Student: The target is PTS sugar transporter subunit IIA from Enterobacterales: MPRTEAAASPVPLMAPSLVLLDEAIPDKYEAIKRLTDNLALHQRAVSGPEAERAIWQREACFSTALGFSVAVPHCKSDAILQNSLSVLRLAAPLPWGDGVDVQLVMMLTLNTQGQTEHMRIFSALARRLMHPAFREQLMHAPTPEALVAFLGAELGG

The starting nanobody, numbered sequentially, is: QVQLVESGGGLVQPGGSLRLSCAASGITIDNKAVGWYRQAPGKQRELVARSFSSDIINYADSVKGRFTISRDNDKSTVYLQMNSLKPEDTAVYYCNIKNIFSFDPADAQSWGQGTQVTVSS

Computed backbone of the complex, before any changes:
């Protein structure tokens, strides 16, 4: 096994541990908290509350709902230790603001450094989300591993 | 500099129609949420219609079936066709463009100056 001290292996943007499927969540606040606590649990953020605050700094400006059951909360913050794309698939739709209900929450959290490639992936995700077939694959992925594999193939990441 | 200029407002009788336009300069509207909001005196600004794409459109319940939002990305222009107007539609109408994917709240949205719509006999 090669040593990584001189050239550390990159932590992937997406991982099965960041995918939460078919959870019953009562509102937007609890959905964001669930996702940001999960980041901290997996050492992707310095703490759940700090990541949560960063997400709300953006979300409070206006809702990140896209209008067809998907929201894309995101932040760029020093609270983020490893750039991460997290997915929460909800058991039932819930309001995300602007009169829009969502059932799929895709949260992108970036450290303030080295973000250019991951910004491109976010743009690619935005374009793919416009296609109903892409959204259906996310809604019906049977496991976190299957969902991550699908996103990797579609987004090049 | 981003500027949004609304036009097409005015005085109209109940049952009449108006077409609002919003010309955006200094910004493209591709991949951006565009919308119309309105504010009557003494009330909070409320969403009327929002388009993220030609296929992703949301309307306030009070205007469904009467108003139609559309966009021309090549001209960076947003429209609101308003039919079967009612006195309760009287308000200042504002154009709004949001970059939902922006990380910078200061640059994430732009508002127009507003255009008055008055529906009365």
């Amino acid at each position: 096994m090669p040593r990584t001290e001189a050239a550390a292996s990159p932590v992937p943007l997406m991982a099965p541990s960041l995918v939460l499927l078919d959870e019953a969540i009562p509102d937007k606040y609890e959905a964001i908290k669930r996702l940001t606590d999960n980041l901290a649990l997996h050492q992707r953020a310095v703490s759940g509350p700090e990541a949560e605050r960063a997400i709300w700094q953006r979300e409070a400006c206006f809702s990140t709902a896209l209008g067809f059951s998907v929201a894309v909360p995101h932040c760029k913050s020093d609270a983020i230790l490893q750039n991460s794309l997290s997915v929460l698939r909800l058991a039932a739709p819930l309001p995300w603001g602007d009169g829009v209900d969502v059932q799929l929450v895709m949260m992108l959290t970036l450290n303030t450094q080295g973000q250019t490639e991951h910004m491109r992936i976010f743009s690619a995700l935005a374009r793919r989300l416009m296609h109903p077939a892409f959204r259906e694959q996310l809604m019906h992925a049977p496991t976190p591993e299957a969902l991550v594999a699908f996103l990797g193939a579609e987004l090049g990441g | 500099q981003v500027q949004l200029v609304e036009s097409g407002g005015g005085l109209v009788q109940p049952g009449g129609s108006l077409r609002l336009s919003c010309a955006a300069s200094g910004i493209t509207i591709d991949n951006k949420a565009v919308g119309w909001y309105r504010q009557a005196p003494g009330k909070q600004r409320e969403l009327v219609a929002r388009s993220f794409s030609s296929d992703i459109i949301n309307y306030a319940d009070s205007v469904k079936g009467r108003f139609t939002i559309s966009r021309d990305n090549d001209k960076s222009t947003v429209y609101l066709q308003m039919n079967s107007l009612k006195p309760e539609d009287t308000a200042v109408y504002y154009c709004n463009i949001k970059n939902i994917f922006s990380f910078d709240p200061a640059d994430a949205q732009s508002w127009g100056q507003g255009t008055q719509v008055t529906v009365s006999s």

Tutor: All structures and binding effects here are computed predictions, not measurements.

Student: What does R50→P/K98→V/A108→Y do to the nanobody?

Tutor: It is predicted to be strongly deleterious. In CDR2, R50 forms a salt bridge with target D98 and a hydrogen bond to the target's A65 backbone; proline makes neither. In CDR3, V98 still meets target F62 and Y108 shifts to target R58 and C61, but binder F101 loses its backbone bond to target H74.

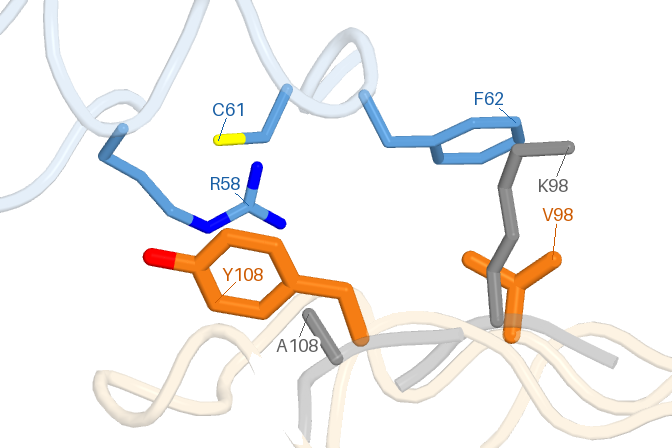
A108→Y and K98→V near target R58, C61 and F62, with old side chains gray, new ones orange and target residues blue. Only one of the repeated predictions is pictured each time, with dashes for its possible hydrogen bonds; a bond that most other predictions lack is treated as absent in the text.

Student: And I29→L/S53→G/I57→L?

Tutor: This mutant is predicted to be neutral, so the parent sequence stays. None of these positions touches the target steadily, before or after. Binder R50's salt bridge disappears, though, so it may be dispensable by itself.

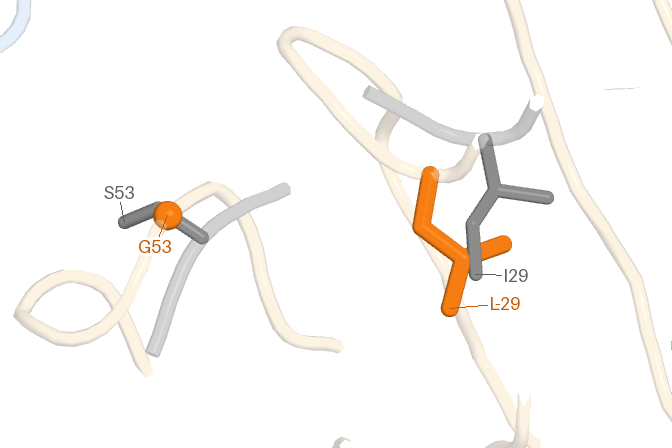
S53→G and I29→L, with no target residue close enough to draw.

Student: What about R50→G/F101→M/F103→V?

Tutor: It is predicted to bind much more weakly. Glycine gives up R50's polar contacts, and methionine loses target L66 and H74. In CDR3, F103 lies against target H74, C75, K76, L110, M119 and F122, whereas valine reaches only H74 and M119, probably too small for this largely hydrophobic patch.

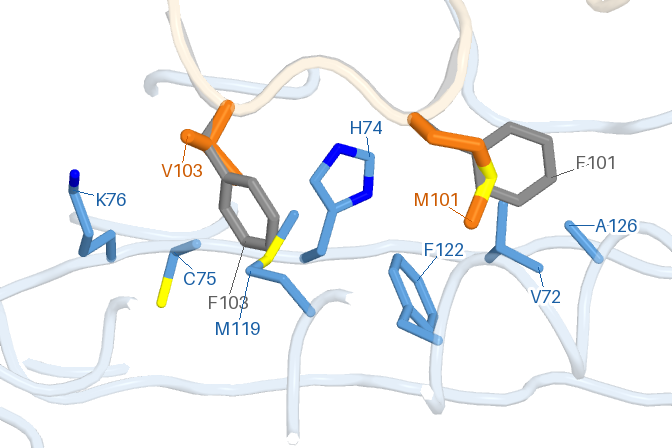
F103→V and F101→M near target V72, H74, M119 and F122.

Student: How does R50→G/I56→F/Q109→W fare?

Tutor: The prediction is strongly deleterious. R50's bonds vanish again, and in CDR2, F56 keeps target F68 but loses the isoleucine's contacts with G67 and M130. W109 adds target C61 alongside F62, apparently without compensating.

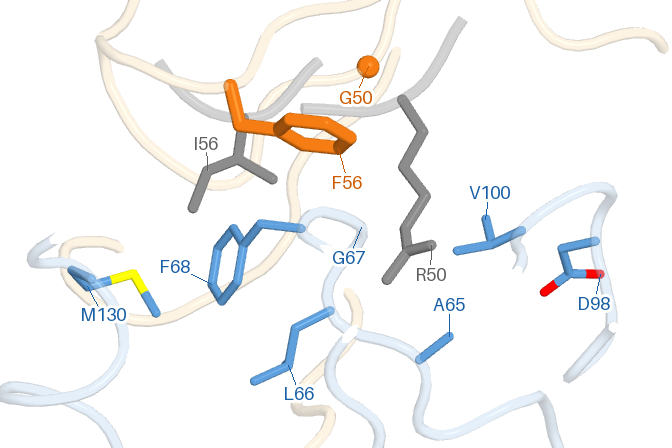
I56→F and R50→G near target A65, G67, F68, D98 and M130.

Student: What happens with N58→Q/K98→R/F101→S?

Tutor: Weaker binding is predicted. Binder R98 gains a salt bridge to target D98, and position 58 gives up only glancing contacts. The likelier cost is F101, whose ring rests among target L66, V72, F122 and A126; small, polar serine retains only F122.

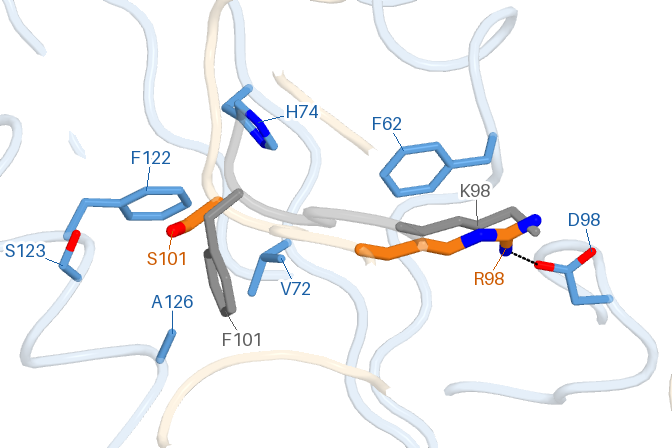
F101→S and K98→R near target F62, V72, D98 and F122.

Student: And N58→G/N99→R/S102→D?

Tutor: This is predicted to be strongly deleterious. In the parent sequence, both asparagines merely graze the target, while S102's backbone bonds to target R58 and H74. The mutant has no reliably modelled binding position, so contacts cannot explain the result.

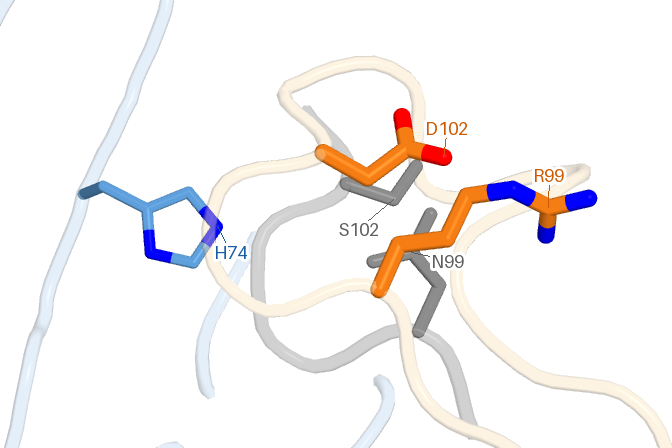
S102→D and N99→R, with target H74.

Student: What of R50→Y/F52→Y/F101→S?

Tutor: Binding is predicted to be much weaker. Tyrosine replaces none of R50's contacts, Y52 trades target M130 for G67, and S101 again touches only target F122. Polar and hydrophobic contacts go together, so their costs cannot be separated.

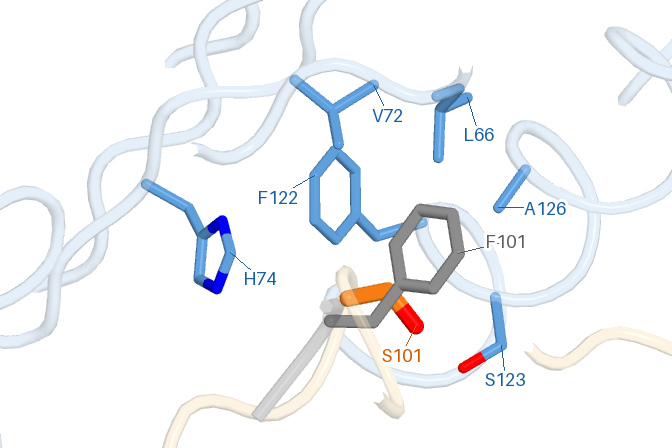
F101→S near target L66, V72, F122 and A126.

Student: How about I100→L/F101→L/A108→V?

Tutor: The mutant is predicted to be deleterious. L100 keeps its backbone bonds while trading target T64 for F62, and V108 adds target C61. L101 picks up target S123 but loses L66, V72 and H74, suggesting that hydrophobicity alone is insufficient there.

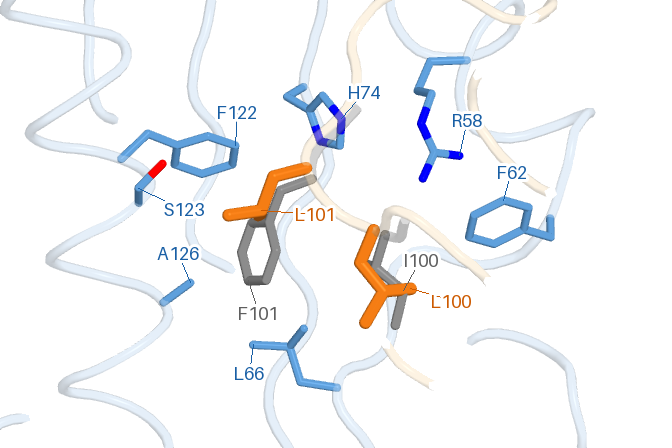
I100→L and F101→L near target F62, L66, H74 and F122.

Student: And F52→L/S53→I/F101→W?

Tutor: This is predicted to bind more tightly and becomes the parent sequence. Tryptophan keeps the phenylalanine's contacts and extends to target L129. L52 only brushes the target, but I53 takes up target L66 and M130, which serine never held, and binder S54 settles against G67 and F68. Fuller hydrophobic coverage plausibly helps, though no replacement earns the credit alone.

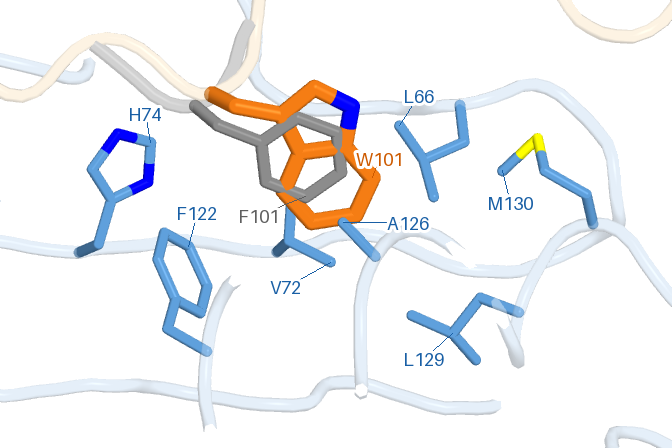
F101→W near target L66, V72, F122, A126 and L129.

Student: What does I56→H/S102→G/F103→S do?

Tutor: It is predicted to be deleterious. G102 preserves the backbone bonds, which need no side chain. However, H56 loses target V100 and scarcely meets G67, while S103 all but vacates the phenylalanine's patch, which now includes target L108.

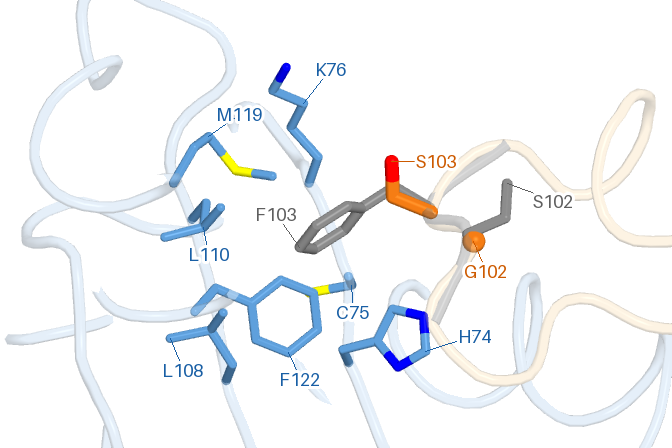
F103→S and S102→G near target H74, L108, L110, M119 and F122.

Student: And S54→N/S102→D/F103→H?

Tutor: Much weaker binding is predicted. N54 loses the serine's hydrogen bonds to the target backbone at L66 and G67, although D102 keeps its own backbone bonds. H103 touches only target K76, so a smaller, polar ring seems a poor substitute.

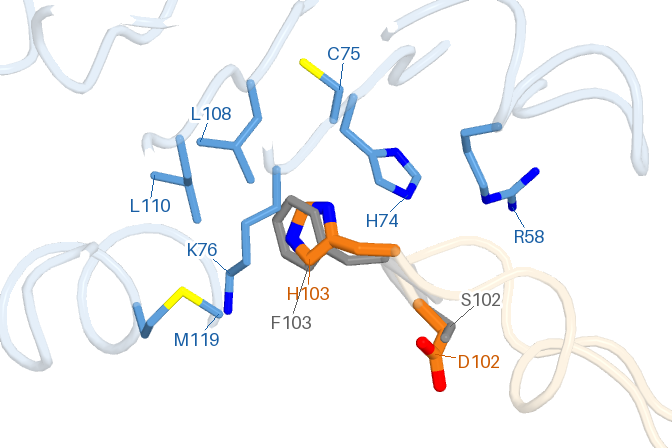
F103→H and S102→D near target R58, H74, K76 and M119.

Student: What about K98→Y/I100→L/F103→Y?

Tutor: The predicted effect is strongly deleterious. Y98 gains a hydrogen bond to target R58, but L100 leaves target T64 and L66, and Y103 retains only K76. Binder W101 also loses its bond to target H74, suggesting that CDR3 sits less snugly.

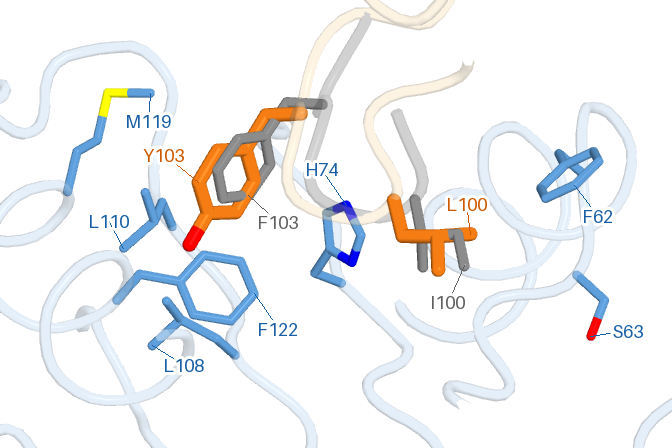
F103→Y and I100→L near target F62, H74, M119 and F122.

Student: How does S54→F/K98→L/A108→W fare?

Tutor: It is predicted to bind more weakly. L98 keeps target F62, F54 spreads to target L129 and M130, and W108 reaches target Q57, R58 and C61. Yet S54's hydrogen bonds go, as do the backbone bonds from binder W101 to target H74 and binder S102 to target R58. The added bulk may disturb the loops' fit.

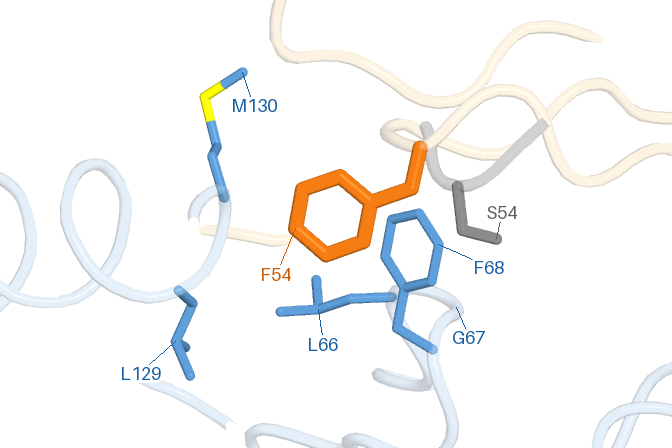
S54→F near target L66, G67, F68, L129 and M130.

Student: And N31→L/N99→D/P105→I?

Tutor: This mutant is predicted to be beneficial and becomes the parent sequence. In CDR1, N31 has no steady contact, whereas leucine lies against R127 and M130 on a target helix. D99 remains peripheral, and I105 meets target C61 as proline does. The new CDR1 packing may explain the gain, though binder L52 also settles on target V100 and binder S54 forms a backbone-to-backbone bond with target L66.

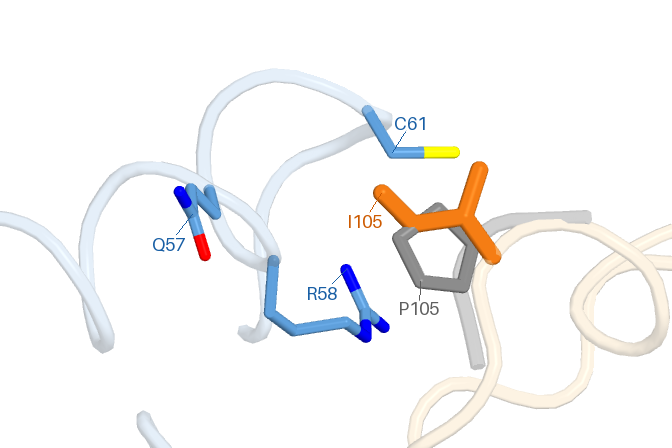
P105→I near target Q57, R58 and C61.

Student: What happens with S54→D/I100→P/F103→L?

Tutor: It is predicted to be deleterious. D54 exchanges the bond to target L66 for one to F68's backbone, P100 loses target T64, and binder W101's bond to target H74 disappears. L103 reaches only target H74 and M119, again suggesting that an aliphatic side chain underfills this patch.

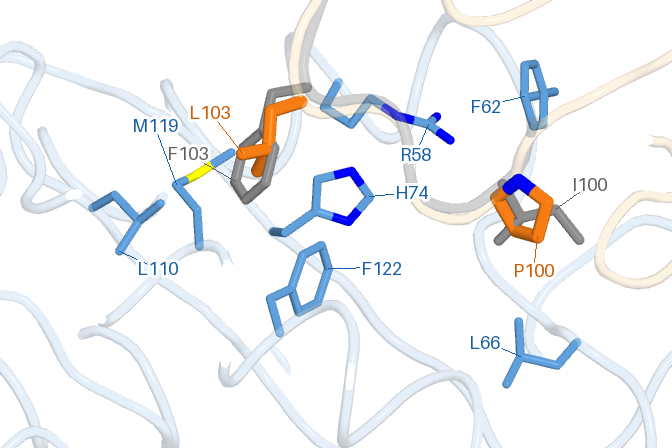
F103→L and I100→P near target L66, H74, L110, M119 and F122.

Student: And L31→I/R50→A/F103→Y?

Tutor: Binding is predicted to weaken. I31 loses target M130 and only skims R127, while alanine cannot pair with target D98. Here Y103 keeps the phenylalanine's contacts except target L108, so tyrosine's fit appears to depend on the accompanying replacements.

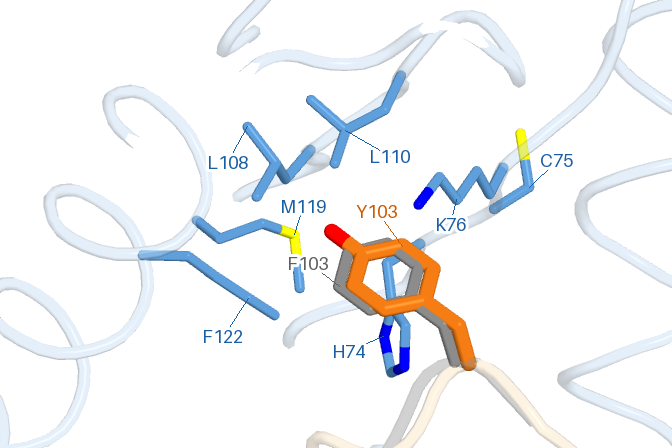
F103→Y near target H74, K76, L108, L110 and F122.

Student: Which design is best overall?

Tutor: The one carrying N31→L/F52→L/S53→I/N99→D/F101→W/P105→I, which has a confidently modelled interface and is predicted to bind more tightly than the start: QVQLVESGGGLVQPGGSLRLSCAASGITIDLKAVGWYRQAPGKQRELVARSLISDIINYADSVKGRFTISRDNDKSTVYLQMNSLKPEDTAVYYCNIKDIWSFDIADAQSWGQGTQVTVSS

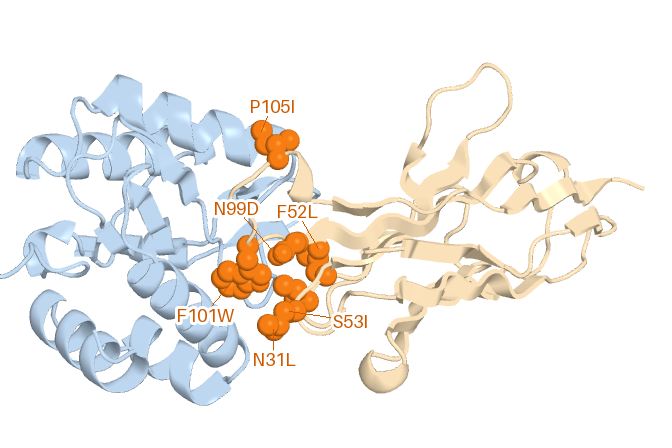
The final complex, with the target pale blue, the binder pale orange and side chains differing from the start as orange spheres.

Student: What does this target want from a binder?

Tutor: The predictions favor large aromatics in CDR3: tryptophan at 101 against target L66, V72, F122 and A126, and phenylalanine at 103 across target H74, L108, L110, M119 and F122. Binder I100, W101 and S102 supply backbone bonds to target R58 or H74. Around this core, they favor hydrophobic L31 and I53 on target M130, small S54 beside the target's L66–F68 loop, and R50 facing target D98.

They disfavor smaller or more polar residues at 101 and 103, replacing R50, aspartate at 102, and added bulk that costs backbone bonds. Since replacements always come in groups, each of these preferences remains an inference.